# Substitutions in a minibinder against the conjugal transfer protein TrbB

The site on TrbB, a conjugal transfer protein from Gammaproteobacteria, poses a problem of mixed chemistry. Aromatic and aliphatic side chains lie alongside acidic residues and polar loops, so a binder must cover nonpolar surface without stranding polar groups away from water. All structures and binding outcomes described here come from computation, and none is an experimental measurement.

Target sequence: MKNKINKIMIVFGVLFFNVSYASTLDEIKNLESHKNTGVIKDKNVKYEKRERNVVKLSIGKEIDISDWQIVHFIKSDCPYCHQFDPTLKAIAENIKLPVFVFSFDGKGDASFPIAYPVNDEIIRTFFAEIPQATPTSFLVNVNTLVTVPLSQGAISENSLLQRLDESFILIDKLQNEQGVIK

Starting binder, a minibinder of 93 residues: SDEEIEKFFEELIELAKKSPQAAYELLLKKLEDEEFRKKFREYAEKYNFGSRSFRREFVKNMSEEDAQTFRNIGFLMLLIARLQGKGRELENQ

Structure prediction before any mutation:
């Protein structure tokens, strides 16, 4: 049964990625070894470390940002977006912070050629408390969907770096106060 | 079923490589189906779909381009499903 479950997941995973889902077998193996016999963790250390993305904050602390991304709102003919977007792209690439782009006209721009159209639910979710303007950026946790406003308008590179630092300091404080990292 | 969700996810990723807009439209249409939303919610809970462990598993052997496509589609599925499933606005901080 357990090996058949792994093979079923591998079969569907192969169709999904064109790559072996042999990694799904690790999930089953972990269940068997973690039938609470205290099995050695050496097998999985390598995988966990590959996923970390740590940045240093101005307060001297480090934060793992690997669960965060920028959600960025544009229009393809927005002059402020054309001014700001190259800066956002460069900084985001440098710190390995993914950028997901929504577009009010469903079209990307030169910096972000791939963009997804907004709808009323998306607009209500992100723009409930701020003006609906472009460009606008948020930091979003991809697991919890916790959303932190990052910037609005064509701000300078130094201002964007400052906003990123301030935003992740806030995120670190919120995560520690709630004990979410357990 | 798990197979149905995983097959649909594969279809979305392949479509998104060609047309992100078409993939998004297909996702929106599929998520109008209440039965599919229930299956996806159960799948997401079973595998902790939004977790780092889940993402590591799926992107482990992918090119960076394919991994990025996976992350985009996964984020959209979680976002749309939560907005429709809860009937409430997403909380901001």
């Amino acid at each position: 049964m357990k090996n058949k479950i792994n093979k079923i997941m591998i079969v569907f995973g192969v169709l999904f990625f064109n790559v072996s889902y042999a990694s799904t077998l690790d999930e089953i193996k972990n269940l068997e070894s973690h039938k609470n016999t205290g099995v050695i963790k050496d097998k999985n250390v390598k995988y966990e470390k590959r996923e970390r993305n740590v940045v240093k904050l101005s307060i001297g602390k480090e934060i793992d940002i690997s669960d965060w991304q920028i959600v960025h709102f544009i229009k393809s003919d927005c002059p402020y977006c054309h001014q700001f977007d190259p800066t956002l792209k460069a900084i985001a690439e440098n710190i390995k912070l993914p950028v997901f782009v929504f577009s009010f006209d469903g079209k990307g721009d030169a910096s972000f050629p791939i963009a997804y159209p907004v709808n009323d639910e998306i607009i209500r979710t992100f723009f409930a408390e701020i003006p609906q303007a472009t460009p606008t950026s948020f930091l979003v946790n991809v697991n919890t969907l916790v959303t932190v406003p990052l910037s609005q308008g064509a701000i300078s590179e130094n201002s964007l770096l400052q906003r990123l630092d301030e935003s992740f300091i806030l995120i670190d404080k919120l995560q520690n106060e709630q004990g979410v990292i357990k | 079923s798990d197979e149905e969700i995983e097959k649909f996810f594969e279809e979305l990723i392949e479509l998104a490589k060609k047309s992100p807009q078409a993939a998004y439209e297909l996702l929106l249409k599929k998520l109008e189906d209440e039965e599919f939303r229930k299956k996806f919610r159960e799948y997401a809970e079973k595998y902790n779909f939004g977790s780092r462990s889940f993402r590591r598993e799926f992107v482990k052997n992918m090119s960076e381009e394919d991994a990025q496509t996976f992350r985009n589609i996964g984020f959209l599925m979680l976002l749309i499903a939560r907005l429709q499933g809860k009937g409430r606005e997403l909380e901001n901080q």

In the starting model, binder helix 5 lies across the target's Val71, Phe100, Phe102 and Leu145. Helix 2 meets the target loop around Tyr116, and arginines on helix 4 pair with the target's Asp64 and Asp67. Each trial alters the incumbent, the best design so far, and is compared with it. All substitutions are in the binder.

## Trial 1: L76F

Leu76, on binder helix 5, rests against the target's Phe100, Phe102 and Tyr116. With L76F introduced, the predicted affinity for the target falls, and the starting design remains the incumbent. The variant cannot be placed reliably on the target. A rigid phenyl ring may be too bulky for the space that leucine fills among these aromatics.

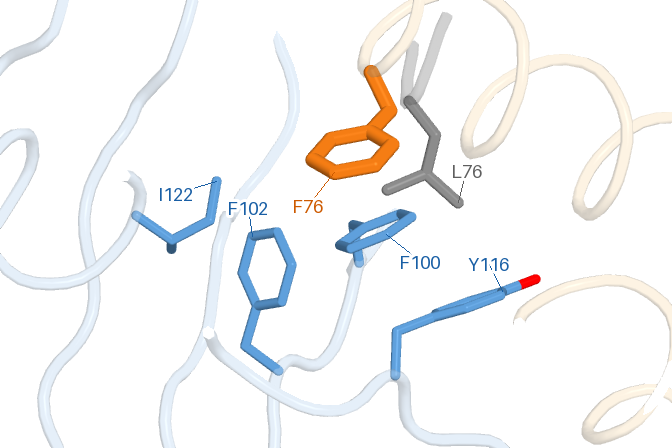
L76F is overlaid on the earlier pose beside target Phe100, Phe102 and Tyr116, with the old side chain gray, the new one orange and target residues blue. Dashes in these pictures mark polar contacts in a single prediction; the discussion ignores those that don't recur across predictions.

## Trial 2: N72D/G87K

Both positions lie on helix 5, where Asn72 contacts the target's Phe100 and Tyr116 and Gly87 has no stable partner. What is modeled is N72D/G87K, and it appears to enhance binding, so both substitutions are carried forward. The binder adopts a different pose, with Asp72 against the same aromatics and Lys87 grazing the target's Glu121. Charge attraction or the greater helix propensity of lysine could contribute, but the two substitutions cannot be credited separately.

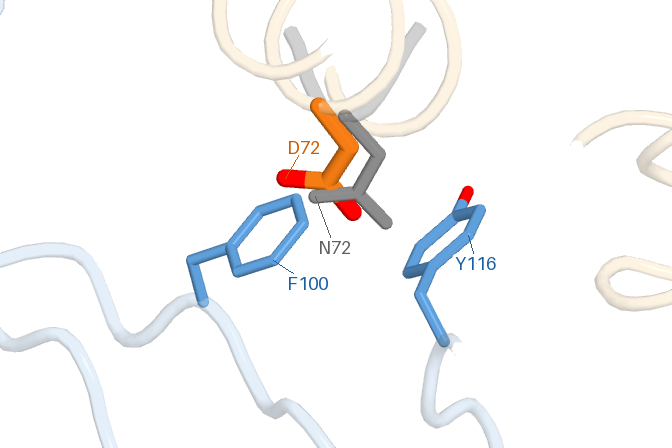
N72D is shown with target Phe100 and Tyr116, the old binder overlaid on the new pose.

## Trial 3: R82G

Arg82, on helix 5, donates a hydrogen bond to the backbone of target Thr144 and leans against Leu145. The predicted effect of R82G is weaker binding, and the incumbent is kept. Glycine makes no lasting contact, and the binder moves. Losing the side chain probably explains the decline, although glycine may also loosen the helix.

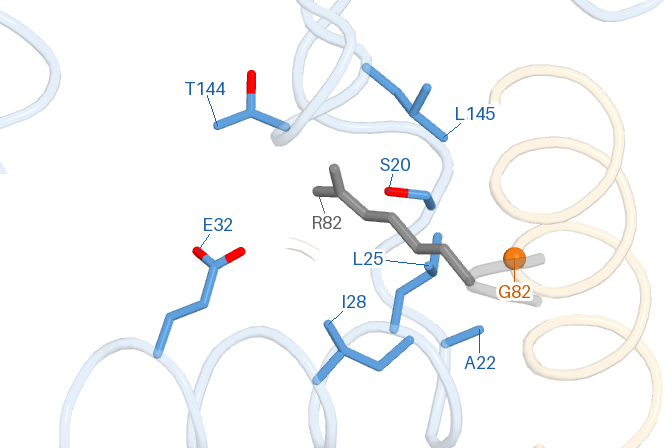
R82G is shown with nearby target residues, including Thr144 and Leu145.

## Trial 4: Y24R

Tyr24, on helix 2, lies against the target's Pro117. Y24R is evaluated for its effect on binding, and the prediction is strongly unfavorable, leaving the incumbent in place. No dependable bound arrangement emerges. Aromatic faces stack well on proline, and a flexible, charged side chain is probably a poor replacement on this nonpolar patch.

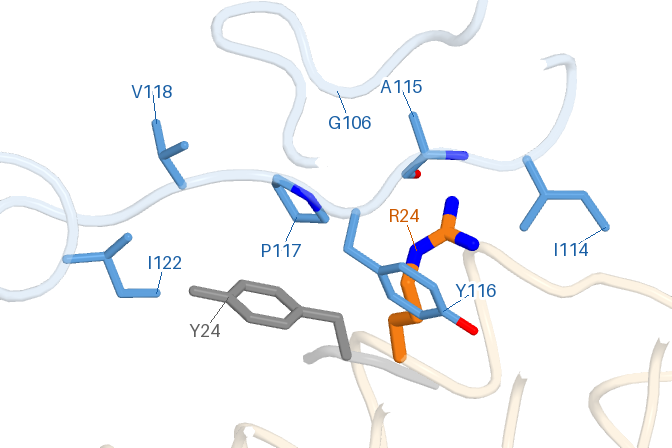
Y24R is overlaid on the earlier pose near target Tyr116, Pro117 and Ile122.

## Trial 5: F75L/Q84M

On helix 5, Phe75 spans the target's Val71, Phe100, Val140 and Leu145, while Gln84 has no regular partner. With F75L/Q84M introduced, the computed affinity drops, and neither substitution is retained. In the adjusted pose Leu75 reaches only Phe100, and Met84 remains unengaged. The contacts suggest that leucine is too small for this hydrophobic surface, although its effect is not isolated.

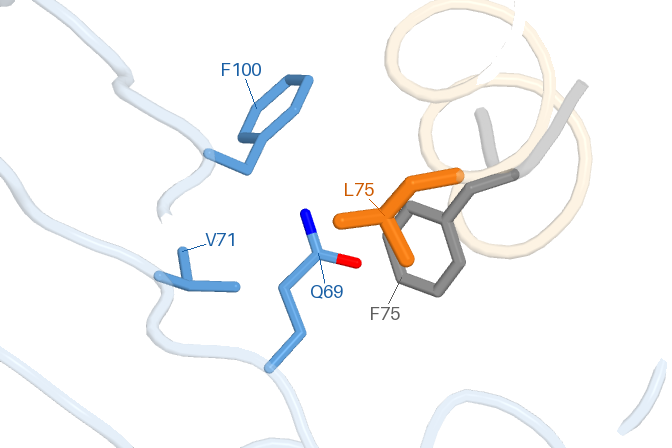
F75L is shown with target Gln69, Val71 and Phe100, the old binder overlaid on the new pose.

## Trial 6: E45Q/L76M/L79V

Glu45, on helix 3, makes no sustained target contact. On helix 5, Leu76 sits among the target's Phe100, Phe102 and Tyr116, and Leu79 touches Phe102. Modeled together, E45Q/L76M/L79V appears to impair binding severely, so the incumbent stands. The binder's position becomes uncertain. Methionine is more flexible than leucine, and valine is shorter and less suited to a helix, so either could disturb the fit around Phe102.

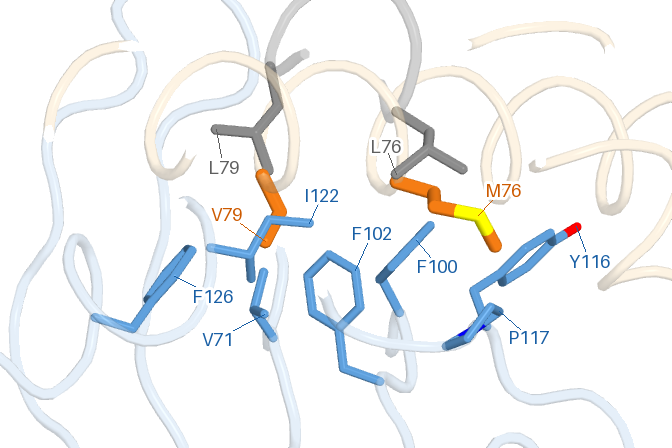
L76M and L79V are overlaid on the earlier pose near target Phe100, Phe102, Tyr116 and Phe126.

## Trial 7: Y24F

This substitution removes the hydroxyl from binder Tyr24, whose ring meets the target's Pro117. The expected effect of Y24F is much stronger binding, and the variant becomes the incumbent. Phe24 keeps Pro117 and adds target Ile122, while a change in pose brings binder Arg56 against target Tyr47. The ring can probably settle closer to nonpolar surface without a hydroxyl to accommodate. Together with Y24R, this suggests that the position prefers a nonpolar aromatic.

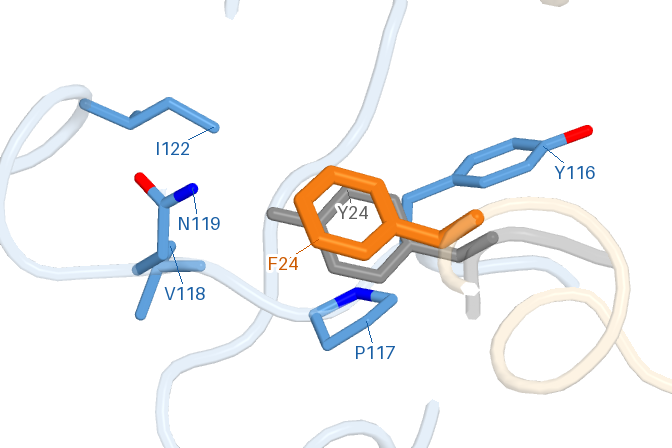
Y24F is shown with target Tyr116, Pro117, Asn119 and Ile122.

## Trial 8: N48P

Asn48 lies in a binder loop and has no persistent target contact. The predicted effect of N48P on binding is about neutral, and it is not adopted. Pro48 also stays unengaged. As the binder moves, its Lys87 gains a salt bridge to target Glu121 and its Phe75 loses touch with target Phe102, changes that may offset each other.

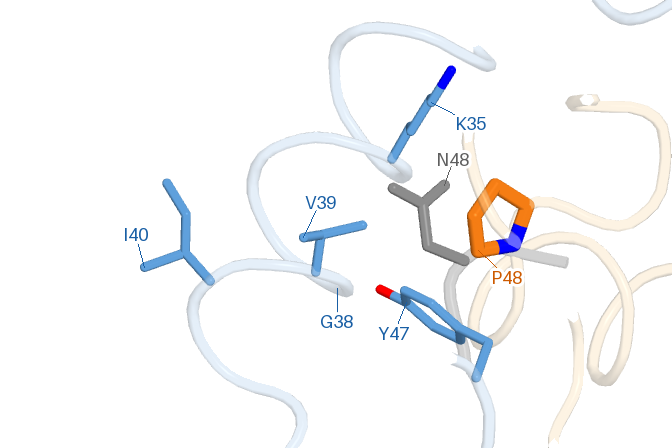
N48P is shown near target Lys35, Val39, Ile40 and Tyr47.

## Trial 9: E6R/E45F/D72N

Glu6 on helix 1 and Glu45 on helix 3 lack stable target partners, whereas Asp72 on helix 5 touches the target's Phe100 and Tyr116. With E6R/E45F/D72N introduced, the predicted affinity falls sharply, and the incumbent is unchanged. In a displaced pose, Arg6 remains free, Phe45 reaches target Leu31, and Asn72 keeps the same aromatic neighbors. These contacts do not explain the loss. The result fits a preference for aspartate at 72 but does not establish one, since all three substitutions make the binder more positive.

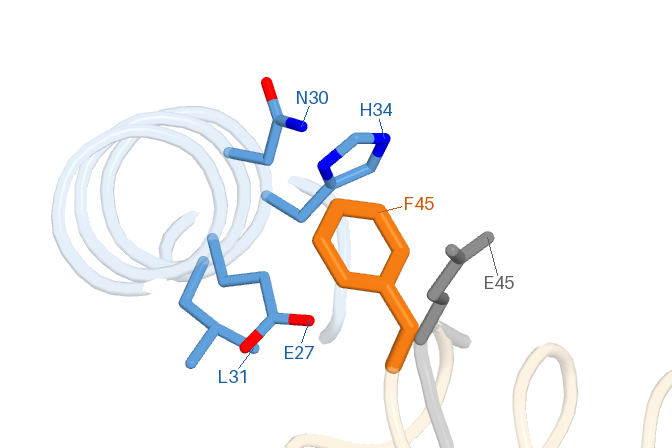
E45F is shown with target Glu27, Asn30, Leu31 and His34, the old binder overlaid on the new pose.

## Trial 10: D72W

Binder Asp72 is a short side chain beside the target's Phe100 and Tyr116. What is modeled here is D72W, which appears to weaken binding greatly and is discarded. The complex has no well-defined arrangement. Aromatic neighbors do not guarantee room for another ring, and the indole probably crowds a space that admits aspartate or asparagine.

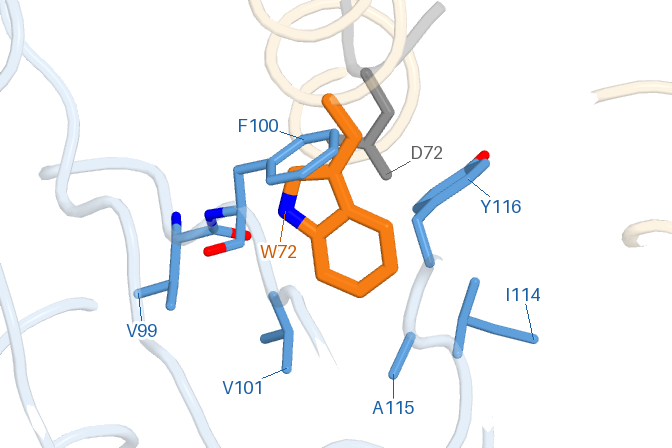
D72W is overlaid on the earlier pose near target Phe100, Ile114 and Tyr116.

## Trial 11: Q68E

Gln68, on helix 5, only brushes the target's Val99. The computed effect of Q68E is stronger binding, and it joins the incumbent. Glu68 itself has no lasting target contact, but the binder repositions so that its Arg71 meets target Pro98 and its Arg56 leaves target Tyr47. The benefit is presumably indirect. Glutamate could stabilize the start of the helix or orient Arg71, roughly a turn away.

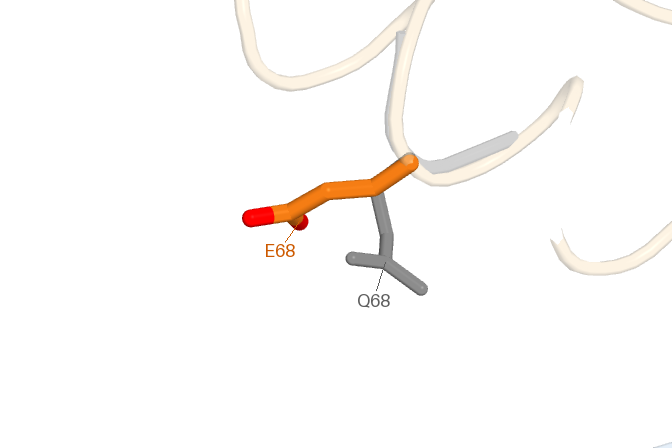
Q68E is shown with the old binder overlaid on the new pose and no target residue close enough to draw.

## Trial 12: R55Q/F75G

Arg55, on helix 4, lightly contacts the target's Val142 and Asn143. Phe75, on helix 5, covers target Val71, Phe100, Phe102, Val140 and Leu145. For R55Q/F75G, the computed effect on binding is strongly unfavorable, and the incumbent holds. The variant finds no reliable placement. As with F75L/Q84M, lost hydrophobic bulk at 75 is a plausible cause, though R55Q may contribute.

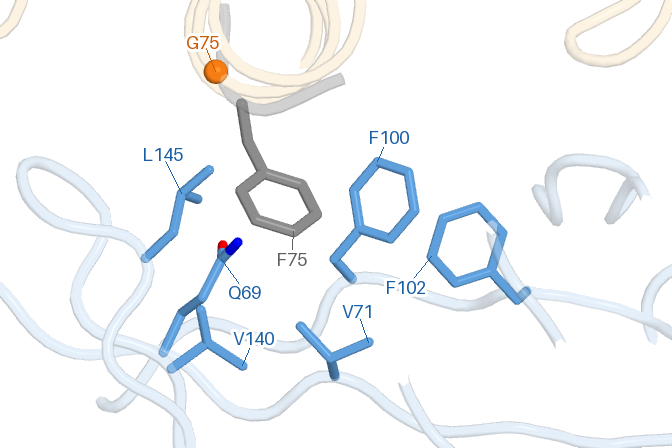
F75G is overlaid on the earlier pose among target Val71, Phe100, Phe102, Val140 and Leu145.

## Trial 13: R82K

In the incumbent, Arg82 touches the target's Val14 and Leu145 and hydrogen bonds to the Thr144 backbone. With R82K introduced, the modeled affinity holds roughly steady, and arginine is retained. Lys82 keeps Leu145, contacts target Tyr21 and Thr24, and hydrogen bonds to the Tyr21 backbone instead. The accompanying movement breaks the salt bridge from binder Arg52 to target Asp64. Unlike glycine, lysine offers a long aliphatic stem and a donor at its tip, which may be enough here.

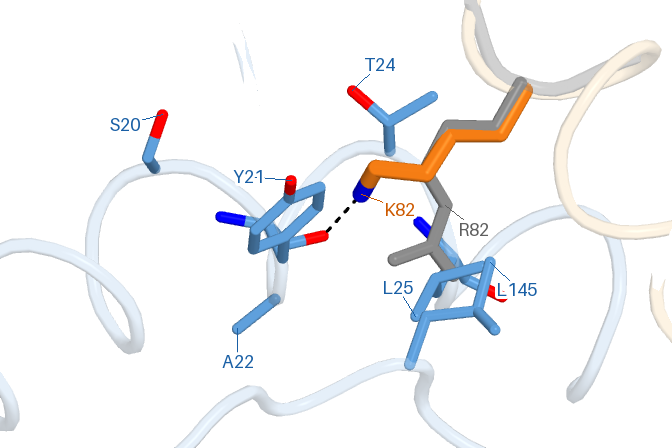
R82K is shown with target Tyr21, Thr24 and Leu145, the old binder overlaid on the new pose.

## Trial 14: E89Y

Glu89, near the end of helix 5, has no consistent target partner. In the model, E89Y appears to leave binding essentially unaffected, and it is not carried forward. Tyr89 finds no partner either, which probably accounts for the tolerance. The pose changes and binder Arg56 forms a salt bridge with target Glu51, without a net predicted benefit.

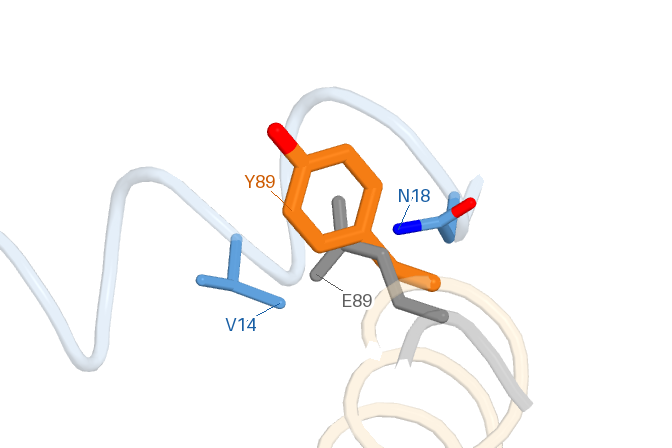
E89Y is shown near target Val14 and Asn18, the old binder overlaid on the new pose.

## Trial 15: S53G

Ser53, on helix 4, makes marginal contact with the target's Lys29. With S53G, binding is expected to be neither appreciably stronger nor weaker, so serine stays. After the binder moves, Gly53 just reaches target Arg50. Exchanging one glancing contact for another suggests that this side chain contributes little.

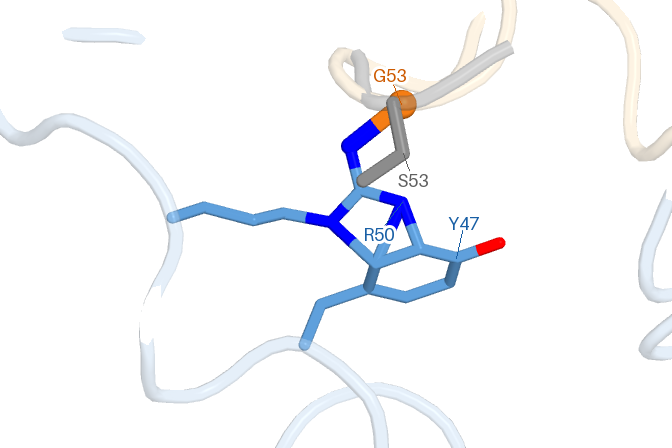
S53G is shown near target Tyr47 and Arg50, the old binder overlaid on the new pose.

## Trial 16: Q21K/I73V/L83I

Gln21 on helix 2 skims the target's Pro117, and Ile73 on helix 5 skims Tyr116. Leu83, farther along helix 5, contacts target Glu121, Ile122 and Thr125. The prediction for Q21K/I73V/L83I is favorable, and all three substitutions enter the incumbent. Lys21 rests more fully against Pro117, Val73 remains marginal, and Ile83 keeps Glu121 and Ile122 but leaves Thr125. In the altered pose, binder Arg56 pairs with target Glu51, although that bridge also appeared with E89Y without a gain. Closer packing of the lysine stem on proline may help, but no substitution is isolated.

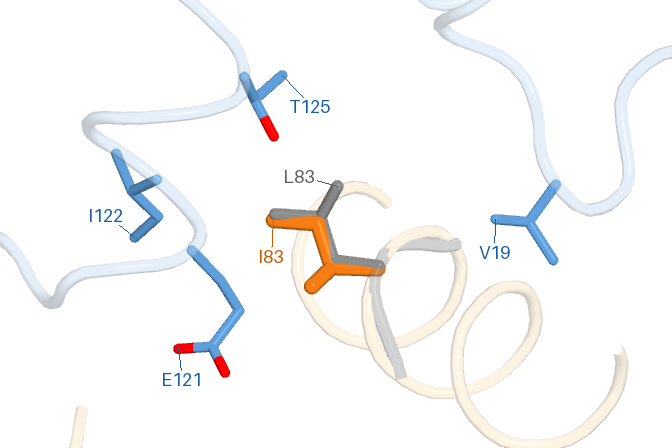
L83I is shown with target Glu121, Ile122 and Thr125, the old binder overlaid on the new pose.

## Trial 17: P20A/L76Q

Pro20, on helix 2, contacts the target's Tyr116, and Leu76, on helix 5, sits against Phe100, Phe102 and Tyr116. With P20A/L76Q introduced, the predicted affinity drops steeply, and the incumbent is kept. The binder has no trustworthy position on the target. Burying a polar amide among aromatic rings is probably costly, and losing the proline ring may add to that cost.

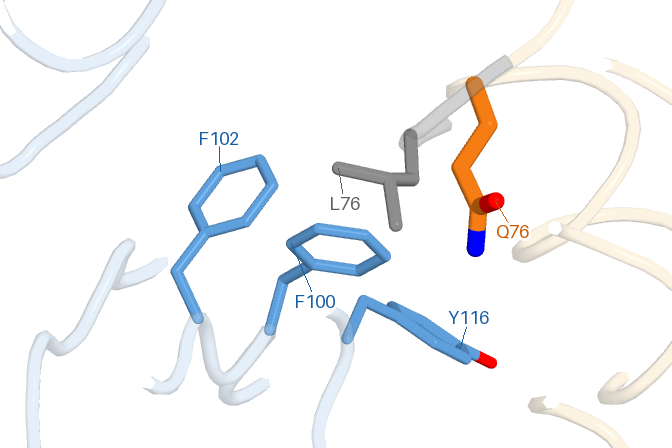
L76Q is shown with target Phe100, Phe102 and Tyr116.

## The resulting design

The best design overall comes from trial 16 and differs from the start by Q21K/Y24F/Q68E/N72D/I73V/L83I/G87K. It is predicted to bind far better than the starting binder, and its interface is modeled with confidence.

Final sequence: SDEEIEKFFEELIELAKKSPKAAFELLLKKLEDEEFRKKFREYAEKYNFGSRSFRREFVKNMSEEDAETFRDVGFLMLLIARIQGKKRELENQ

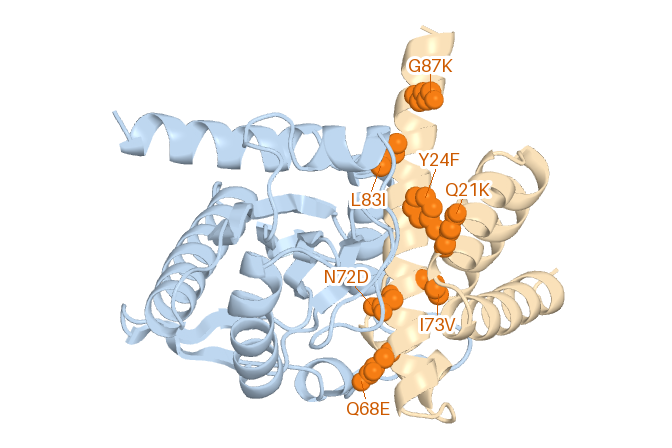
The final complex is shown with the target pale blue, the binder pale orange and side chains that differ from the start as orange spheres.

## What the predictions favor against TrbB

The predictions favor a closely fitted hydrophobic center on binder helix 5. Position 75 suits a large aromatic, with phenylalanine covering the target's Val71, Phe100, Val140 and Leu145. Position 76 suits leucine against target Phe100, Phe102 and Tyr116, since every variant replacing it fares worse, although only L76F is tested alone. Binder Leu79 and Ile83 extend this surface toward target Phe126 and Ile122. Position 72 appears to need a small side chain, with aspartate present in the better designs.

On helix 2, the clearest gain from a single substitution comes from phenylalanine at 24, against the target's Pro117 and Ile122. Beside it, binder Pro20 and Lys21 cover target Tyr116 and Pro117.

At the rim, the models favor arginine or lysine at 82, beside target Leu145, and glutamate at 68, which seems to act indirectly. The final model also pairs binder Arg52 with target Asp64 and Asp67, Arg56 with Glu51, and Lys87 with Glu121, while binder Arg55 hydrogen bonds to target Asn143. The individual value of these polar contacts is unresolved. Binder positions 48, 53 and 89 tolerate the substitutions tried.

The predictions argue against bulky rings at 72 or 76, arginine at 24 and glycine at 82. Less directly, they also disfavor smaller side chains at 75 and a polar one at 76.